# Successive Mutations in an 80-Residue Minibinder to an ArsR-Family Transcriptional Regulator

The target was an ArsR-family transcriptional regulator from *Heliorestis*.

Target sequence: MKDQELLQILRAVADESRLKILRTLEKRELCNCEITDVFSLRQSTVSHHLKILAEAHLITVRKEGKWNYYQLNHSTLEQLGPSLLQYVSAQIEEKPLCTREC

Starting binder sequence: SFIIFVFKSMGLDELADEVADILEEELGDDAIDIEFEFADMLYEVEEEKGGEASEEEAERVIKAFLRLLAEKLKERREAS

Computed backbone of the complex, before any changes:
């Protein structure tokens, strides 16, 4: 997983509403109206959250007639933990913070 | 979809049906991207005021959306 992809995912999950949406989708797929009802949010706000999650590949969409149904993307979530640990464990070539005697 | 809901709330039911047909027939699975763009346009208005968009604000969003839809359809046809 590239560093920018990891950062996008981390930004997407760093929101209480989006975490709750993901938890709800873990149980079953939902349409926008169902998510709106569960969280008492305006439909524009729910769609905003869904866009952020979709752009981070944390959810996918299935179109059925005029309805959009959203599902959790388990592959992305399964990669998140290992990718974060790999990033933290990676060796980075850096100059010392200070090369002069203080 | 959210777009159709907003159009119908403004009494634009026939236009809503036409837009829904265009989204399905011309964009199919790619329609979700432009539906998200519409929702974000409305979200920004409603977030700034802390409430539902007025009829005038929704009309402005609809006009911006129709321009975006036209651009998307042009891009898709040029790519195919």
């Amino acid at each position: 997983m590239k560093d920018q992809e990891l950062l996008q995912i981390l930004r997407a999950v760093a929101d209480e509403s989006r975490l709750k949406i993901l938890r709800t989708l873990e149980k079953r797929e939902l349409c926008n109206c169902e998510i709106t009802d569960v969280f008492s949010l305006r439909q524009s706000t729910v769609s905003h959250h869904l866009k952020i999650l979709a752009e981070a590949h944390l959810i996918t969409v299935r179109k059925e007639g005029k309805w959009n149904y959203y599902q959790l993307n388990h592959s992305t979530l399964e990669q998140l933990g290992p990718s974060l640990l790999q990033y933290v464990s990676a060796q980075i070539e850096e100059k010392p913070l200070c090369t002069r005697e203080c | 979809s959210f777009i159709i809901f907003v159009f119908k709330s403004m009494g634009l039911d026939e236009l809503a049906d036409e837009v829904a047909d265009i989204l399905e027939e011309e964009l199919g699975d790619d329609a979700i991207d432009i539906e998200f763009e519409f929702a974000d346009m409305l979200y920004e208005v409603e977030e700034e005021k802390g409430g539902e968009a007025s009829e005038e604000e929704a009309e402005r969003v609809i006009k911006a959306f129709l321009r975006l839809l036209a651009e998307k359809l042009k891009e898709r046809r040029e790519a195919s």

Both the structures and the binding outcomes described here were computed from modelled complexes of the two proteins; nothing was measured.

## S1W + E47Y + G51Y

The first mutant replaced three binder residues in the parent sequence, the term used here for the best design so far. Ser1, in the N-terminal loop, formed a backbone-to-backbone hydrogen bond with target Lys66. Glu47, on helix 3, and Gly51, in the following loop, both lay at the edge of contact with target Arg42. After S1W + E47Y + G51Y, the binder was predicted to hold on to the target far more loosely than the parent sequence did, which was therefore retained. The model reached no dependable placement, so no new contacts can be read. Three bulky aromatic rings at the rim may have been hard to accommodate, though the mutations were not separated.

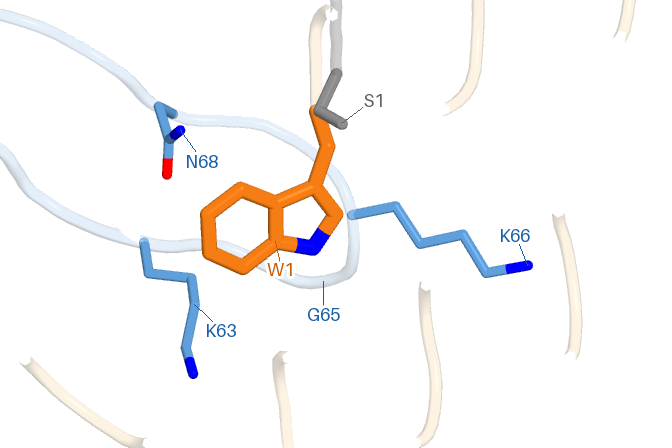
Close-up of S1W, with the old side chain in gray, the new one in orange and target residues Lys63, Gly65, Lys66 and Asn68 in blue. Dashes in these pictures mark polar contacts in a single prediction; the text goes by what most predictions agree on, which may be fewer bonds.

## A20M + D40E + V61I

Asp40, on binder helix 3, hydrogen-bonded to target His48 and formed a salt bridge with target Lys51. Ala20, on helix 2, and Val61, on helix 4, had no steady contact with the target. With A20M + D40E + V61I, the binder was predicted to grip the target better, and all three mutations were carried forward. Glu40 kept the hydrogen bond to His48 but lost the salt bridge to Lys51. Met20 came to the edge of Lys66, Ile4 of the binder now rested against that same lysine, and Ile61 remained clear of the target. These contacts do not clearly account for the gain, nor do they show which mutation supplied it.

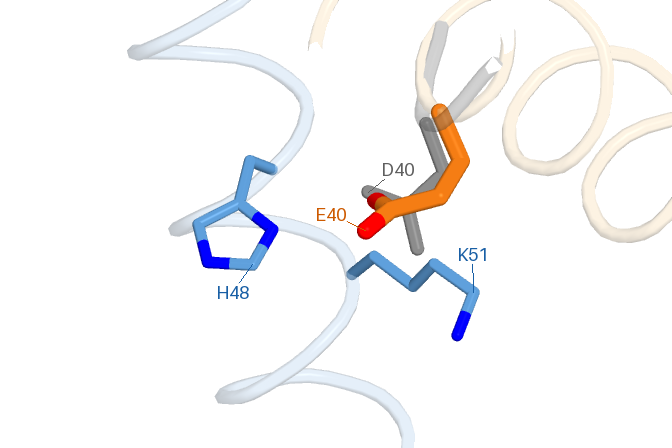
Close-up of D40E, with target residues His48 and Lys51.

## E24D + L42D

Glu24, on binder helix 2, lay at the margin of target Gly65, while Leu42, on helix 3, was in contact with target Ser44. Predicted binding strength for the E24D + L42D mutant was far lower than for the parent sequence, which stayed in place. Asp24 still only grazed the target, at Lys63 and Gly65, and Asp42 still met Ser44. The contacts were thus nearly unchanged. One possible reason for the loss is that L42D exchanged an apolar side chain for a charged one, but E24D was made at the same time.

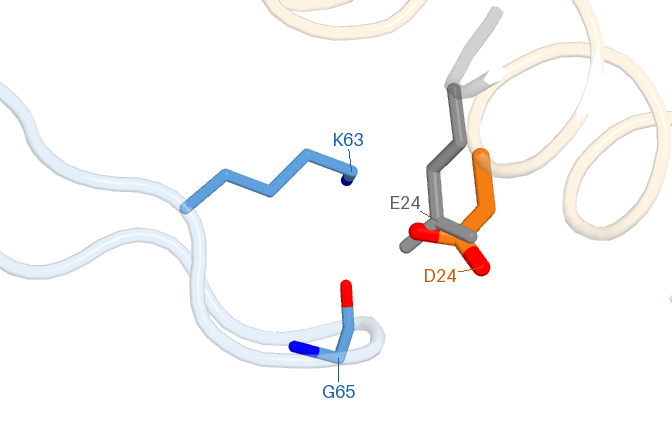
Close-up of E24D, with target residues Lys63 and Gly65.

## F36W + E40D + S54T

Phe36, on binder helix 3, lay against target Leu50, Lys51 and Ala54. Glu40 hydrogen-bonded to target His48, and Ser54, in a loop, made no steady contact. In this model, F36W + E40D + S54T appeared to leave the binder worse at binding the target, and the parent sequence was kept. Trp36 touched Lys51, Ala54 and Val61 but no longer Leu50, and binder Ile32 lost its contact with Val61. Asp40 recovered the salt bridge with Lys51 and gave up the hydrogen bond to His48. The larger tryptophan ring may have fitted less well than phenylalanine, although E40D could also have contributed.

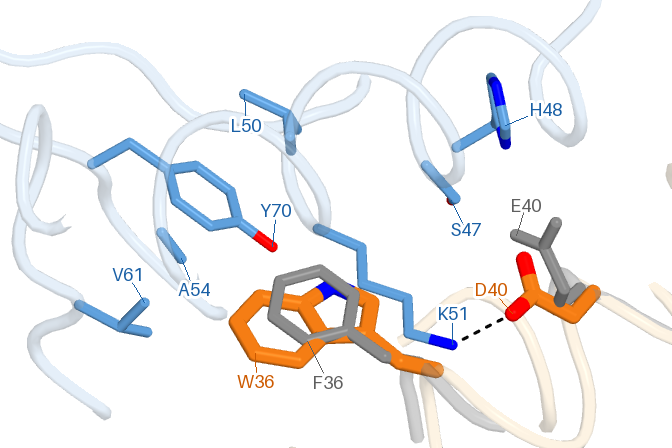
Close-up of F36W and E40D, with target residues Ser47, His48, Leu50, Lys51, Ala54, Val61 and Tyr70.

## A39H + E40K + Y43K

All three of these residues sat on binder helix 3. Ala39 lay at the fringe of target Ser44 and Ser47, Glu40 hydrogen-bonded to His48, and Tyr43 lay across Ser44, Thr45 and His48. Relative to the parent sequence, A39H + E40K + Y43K was predicted to disfavor complex formation strongly, and none of the mutations was kept. No reliable arrangement of the complex emerged from which to read new contacts. The two added lysines probably suited this surface poorly, since it already carries the positive charge of target Lys51.

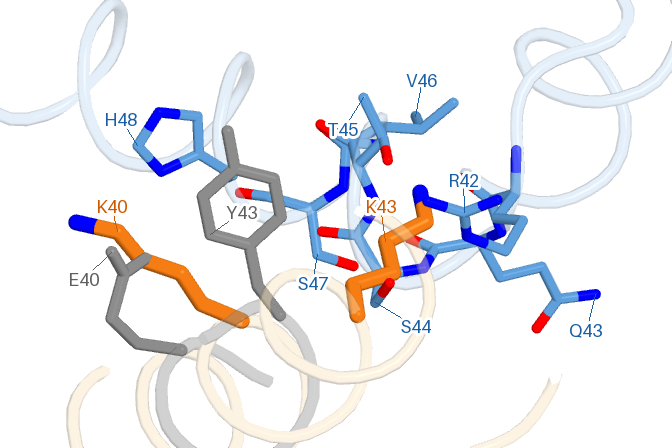
Close-up of Y43K and E40K, with the mutant laid onto the earlier design's pose and target residues Arg42, Gln43, Ser44, Thr45, Val46, Ser47 and His48 drawn.

## F2M + L42V

Phe2, on binder helix 1, was in contact with target Gln43 and Ser44, and Leu42, on helix 3, also met Ser44. After F2M + L42V, the binder was predicted to hold on to the target more tightly than the parent sequence did, and both mutations were carried forward. Met2 and Val42 kept the contacts of the residues they replaced, while Ile4 lost its contact with Lys66. The listed contacts do not explain the improvement. They show only that both positions tolerated a different apolar side chain in this combination.

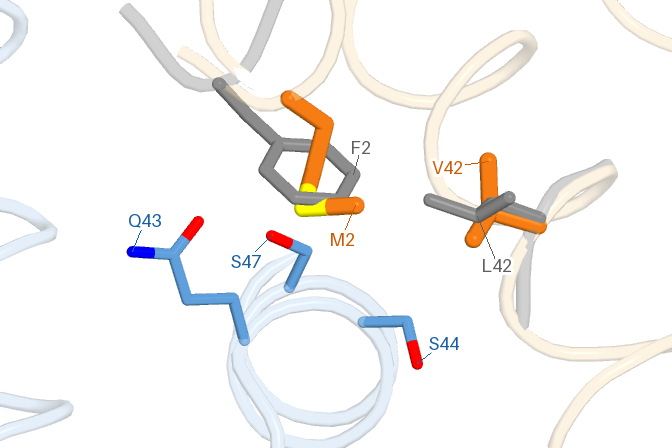
Close-up of F2M and L42V, with target residues Gln43, Ser44 and Ser47.

## D21E + V42K + E46W

Asp21, on binder helix 2, approached target Lys66 without firm contact. Val42, on helix 3, touched Ser44. Glu46, further along that helix, formed a salt bridge with target Arg42 and a hydrogen bond to Ser44. With D21E + V42K + E46W, the binder was predicted to grip the target far worse, and the parent sequence stood. The modelled complex was too uncertain to supply new contacts. A likely contributor is the loss of negative charge at position 46, because tryptophan cannot form a salt bridge with Arg42.

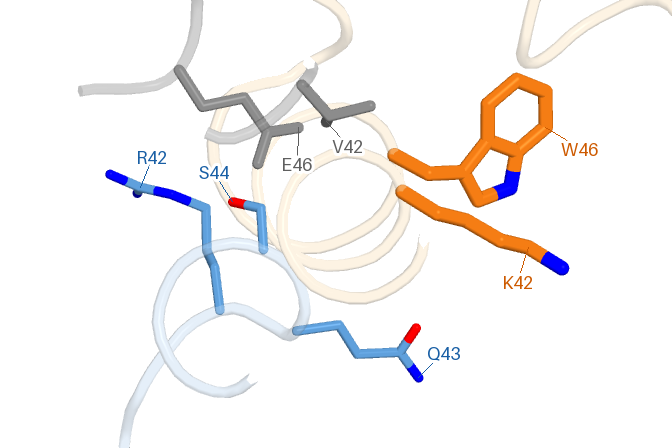
Close-up of E46W and V42K, with the mutant laid onto the earlier design's pose and target residues Arg42, Gln43 and Ser44 drawn.

## D21L + F36N + E46S

Three binder positions changed again: Asp21 near target Lys66, Phe36 against Leu50, Lys51 and Ala54, and Glu46 paired with Arg42 and hydrogen-bonded to Ser44. Predicted binding strength for the D21L + F36N + E46S mutant was far lower than for the parent sequence, which remained the reference. Here too, the binder could not be placed with confidence. Asparagine is small and polar, so F36N probably removed apolar contact with Leu50 and Ala54. The shares of D21L and E46S cannot be separated from it.

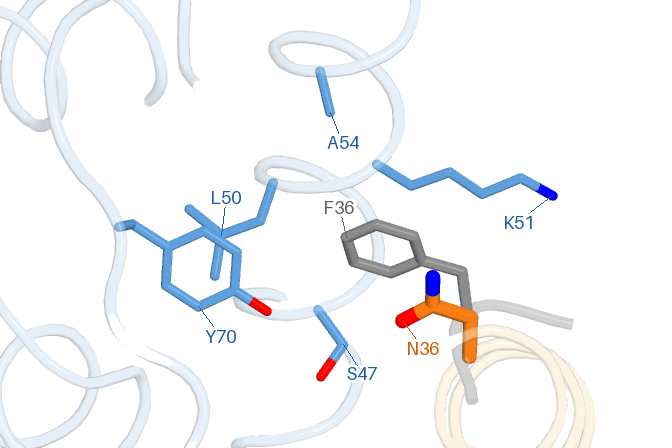
Close-up of F36N, with target residues Ser47, Leu50, Lys51, Ala54 and Tyr70.

## I32E + E46N + E52G

Ile32, on binder helix 3, lay against target Val61. Glu46 held its salt bridge with Arg42 and its hydrogen bond to Ser44, and Glu52, in the loop beyond, came marginally close to Arg42. In this model, I32E + E46N + E52G appeared to leave the binder much worse at binding the target, and the mutations were dropped. The prediction gave no trustworthy set of replacement contacts. I32E probably placed a charge where an apolar residue had met the apolar Val61, but two glutamates near Arg42 were removed in the same mutant.

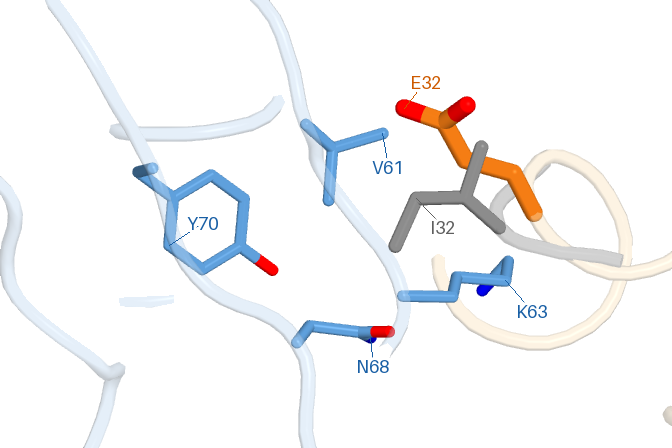
Close-up of I32E, with target residues Val61, Lys63, Asn68 and Tyr70.

## F5S + D17Q + F36Y

Phe5, on binder helix 1, rested on target Gln43. Asp17, on helix 2, formed a salt bridge with Lys66, and Phe36 covered Leu50, Lys51 and Ala54. Relative to the parent sequence, F5S + D17Q + F36Y was predicted to disfavor complex formation, and the parent sequence was retained. Ser5 gained a hydrogen bond to Gln43, Gln17 lost steady contact with the target, and Tyr36 touched the same three residues as phenylalanine had. The added hydroxyl of tyrosine may have been unwelcome in a largely apolar contact, but the mutant does not isolate that effect.

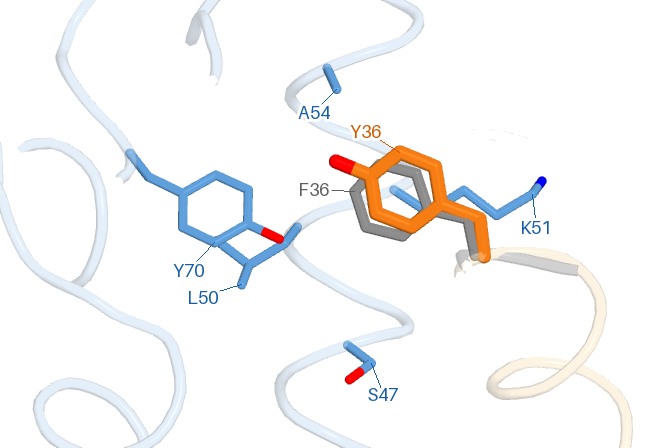
Close-up of F36Y, with target residues Ser47, Leu50, Lys51, Ala54 and Tyr70.

## D21N + E56A

Asp21 of the binder lay at the edge of target Lys66, and Glu56, on helix 4, had no steady contact with the target. After D21N + E56A, the binder was predicted to hold on to the target about as tightly as the parent sequence did, and neither mutation was carried forward. Asn21 stayed just as marginal to Lys66, and Ala56 remained without contact. The small effect is consistent with two positions that contributed little direct contact in this model.

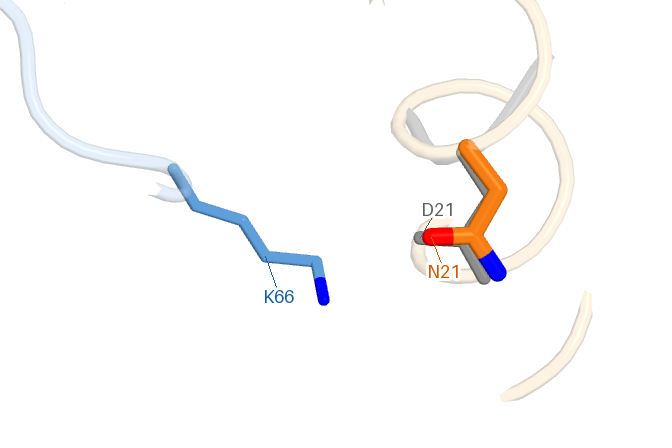
Close-up of D21N, with target residue Lys66.

## E35Y + E40D + V42A

Glu35, on binder helix 3, formed a salt bridge with target Lys63 and a hydrogen bond to Asn68. Glu40 hydrogen-bonded to His48, and Val42 touched Ser44. With E35Y + E40D + V42A, the binder was predicted to grip the target far worse, and the parent sequence was kept. The resulting pose was too poorly defined for contacts to be assigned. E35Y removed the negative charge that had paired with Lys63, a plausible cause of part of the loss, though all three positions had faced the target.

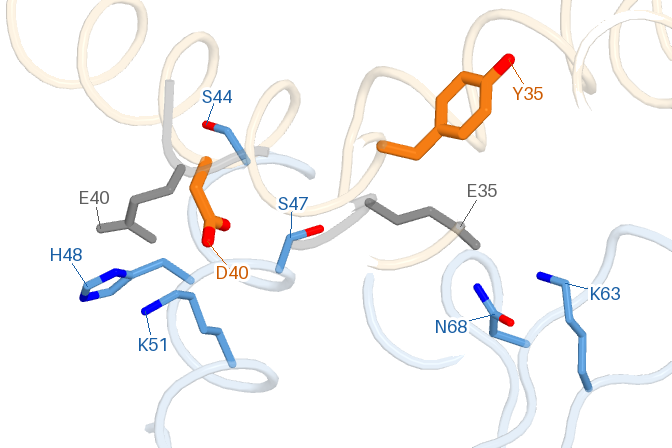
Close-up of E35Y and E40D, with the mutant laid onto the earlier design's pose and target residues Ser44, Ser47, His48, Lys51, Lys63 and Asn68 drawn.

## D21W + E46Q + G51W

Asp21 of the binder approached target Lys66, Glu46 was paired with Arg42 and hydrogen-bonded to Ser44, and Gly51 skirted Arg42. Predicted binding strength for the D21W + E46Q + G51W mutant was far lower than for the parent sequence, which was retained. Gln46 kept only the hydrogen bond to Ser44, while neither tryptophan made steady contact. Elsewhere, Asp17 lost its salt bridge with Lys66, Glu24 moved against Lys66, Ile32 met Lys63, and the Asp29 side chain hydrogen-bonded to the backbone of Lys63. Neutral glutamine could not replace the charge pairing with Arg42, which may explain part of the loss.

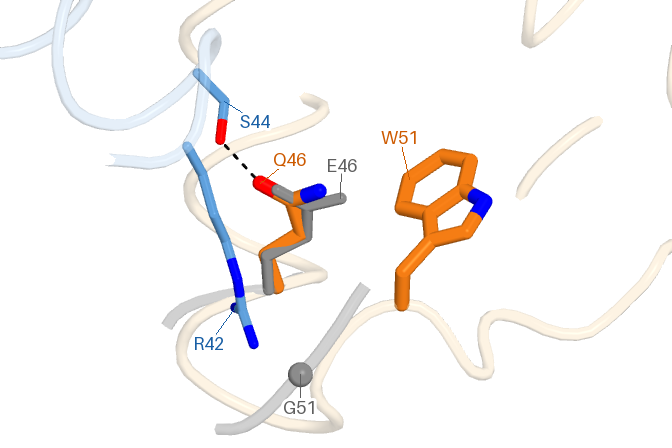
Close-up of E46Q and G51W, with target residues Arg42 and Ser44.

## F5N + D29E

Phe5 of the binder rested on target Gln43, and Asp29, on helix 3, had no steady contact. In this model, F5N + D29E appeared to leave the binder no better or worse at binding the target, so the parent sequence was unchanged. Asn5 only skimmed Gln43, and Glu29 came near Lys63. The salt bridges from Asp17 to Lys66 and from Glu46 to Arg42 disappeared, while Glu24 gained one with Lys66 and also touched Gly65, and Met20 settled against Lys66. The new acidic partner for Lys66 may have offset some of what was lost.

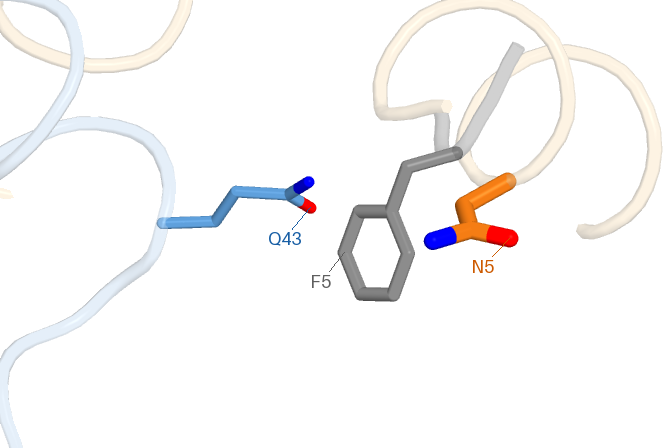
Close-up of F5N, with target residue Gln43.

## F5N + M10Q + A39G

Phe5 of the binder again began in contact with target Gln43. Met10, on helix 1, did not reach the target, and Ala39, on helix 3, was marginal to Ser44 and Ser47. Relative to the parent sequence, F5N + M10Q + A39G was predicted to favor complex formation, and all three mutations were carried forward. Asn5 now hydrogen-bonded to Gln43, Gln10 stayed clear of the target, and Gly39 was as marginal as alanine had been. Met20 lay against Lys66, Glu24 against Gly65 and Ala31 against Lys63, while the salt bridge from Asp17 to Lys66 was lost. Asparagine's polar side chain suits polar Gln43, but F5N had brought no gain alongside D29E, so the credit remains unassigned.

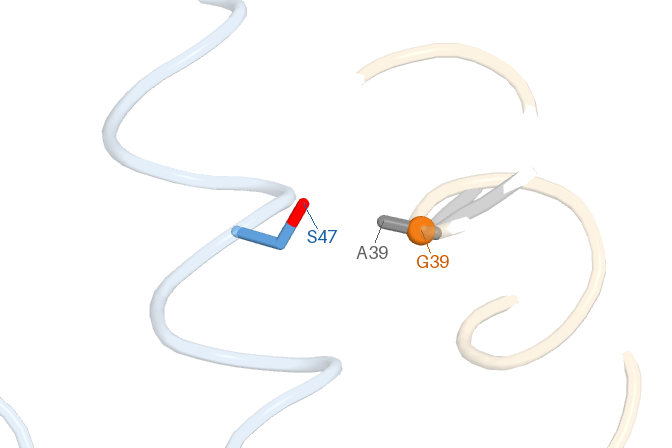
Close-up of A39G, with target residue Ser47.

## N5P + E24Y + F36L

Asn5 of the binder hydrogen-bonded to target Gln43. Glu24 touched Gly65 and formed a salt bridge with Lys66, and Phe36 lay against Leu50, Lys51, Ala54 and Val61. After N5P + E24Y + F36L, the binder was predicted to hold on to the target far more loosely than the parent sequence did, and the mutations were rejected. Pro5 merely brushed Gln43, Tyr24 shifted to Lys63, and Leu36 retained only Lys51. Met20, Ala31 and Ile32 also lost contacts with the target's lysines. Leucine has no aromatic ring, which may account for part of the contact lost at position 36.

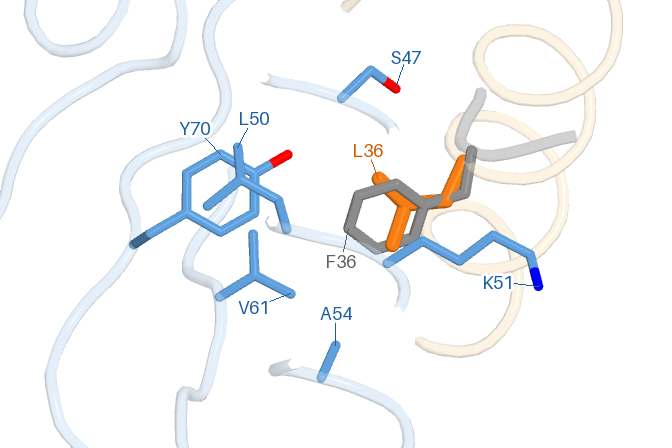
Close-up of F36L, with target residues Ser47, Leu50, Lys51, Ala54, Val61 and Tyr70.

## K8R + K74R + S80Q

Lys8, on binder helix 1, Lys74, on helix 4, and Ser80, at the C-terminal end, all lacked steady contact with the target. With K8R + K74R + S80Q, the binder was predicted to grip the target about the same, and the parent sequence was kept. None of the new residues reached the target. Two of the mutations also preserved positive charge, so a small effect is unsurprising.

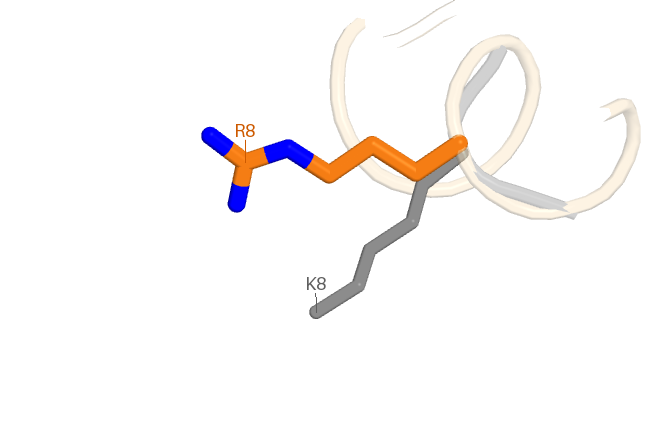
Close-up of K8R, with no target residue close enough to be drawn.

## A31S + E47Q

Ala31, on binder helix 3, lay against target Lys63, and Glu47, on the same helix, was marginal to Arg42. Predicted binding strength for the A31S + E47Q mutant was level with that of the parent sequence, which was left unchanged. Ser31 held Lys63 more lightly, and Gln47 shifted to the edge of Thr45. Glu37 gained a salt bridge with Lys51 and the Asp29 side chain a hydrogen bond to the Lys63 backbone. Ile32 moved from Lys63 to Arg62, and Glu46 lost its packing against Arg42. These gains and losses may have roughly balanced.

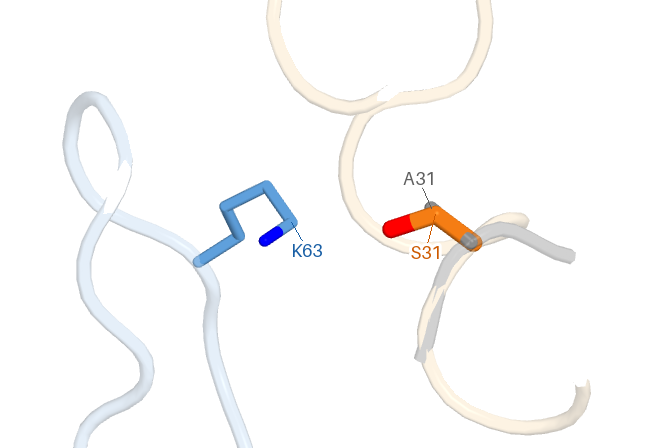
Close-up of A31S, with target residue Lys63.

## The Best Design

The best design was the F5N + M10Q + A39G mutant, which also carried F2M, A20M, D40E, L42V and V61I from earlier steps. It was predicted to bind far better than the starting design.

Best binder sequence: SMIINVFKSQGLDELADEVMDILEEELGDDAIDIEFEFGEMVYEVEEEKGGEASEEEAERIIKAFLRLLAEKLKERREAS

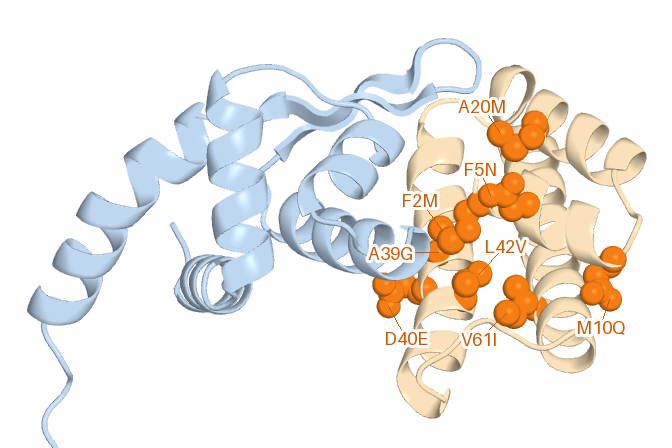
The whole final complex, with the target in pale blue, the binder in pale orange and the side chains that differ from the start shown as orange spheres.

## What This Target Wants from a Binder

The predictions favor a binder whose helix 3 carries most of the interface, supported by helices 1 and 2. At position 36 they favor phenylalanine, set against target Leu50, Lys51, Ala54 and Val61. Tryptophan, tyrosine, asparagine and leucine all appeared in weaker mutants, though always with other mutations. An apolar residue at position 32, near Val61, and tyrosine at position 43, near Ser44, Thr45 and His48, also seem worth keeping; each was replaced only once, in company.

The target's basic residues call for acidic partners. Glu35 faced Lys63, Glu46 faced Arg42, and Glu24 came to face Lys66. Every mutant that replaced one of these three glutamates was predicted to be far weaker, but none tested the position alone. The Glu46 salt bridge also vanished once without a predicted loss, so it may not be indispensable. At position 40, glutamate is favored over aspartate or lysine, again without an isolated test.

Position 42 appears to want a modest apolar side chain: valine was carried forward, whereas aspartate, lysine and alanine accompanied large losses. Position 5 accepted asparagine, and position 2 accepted methionine. The predictions advise against added lysines near Lys51 and against bulky aromatic residues at position 51, near Arg42. Residues remote from the target, such as 8, 74 and 80, offered little leverage.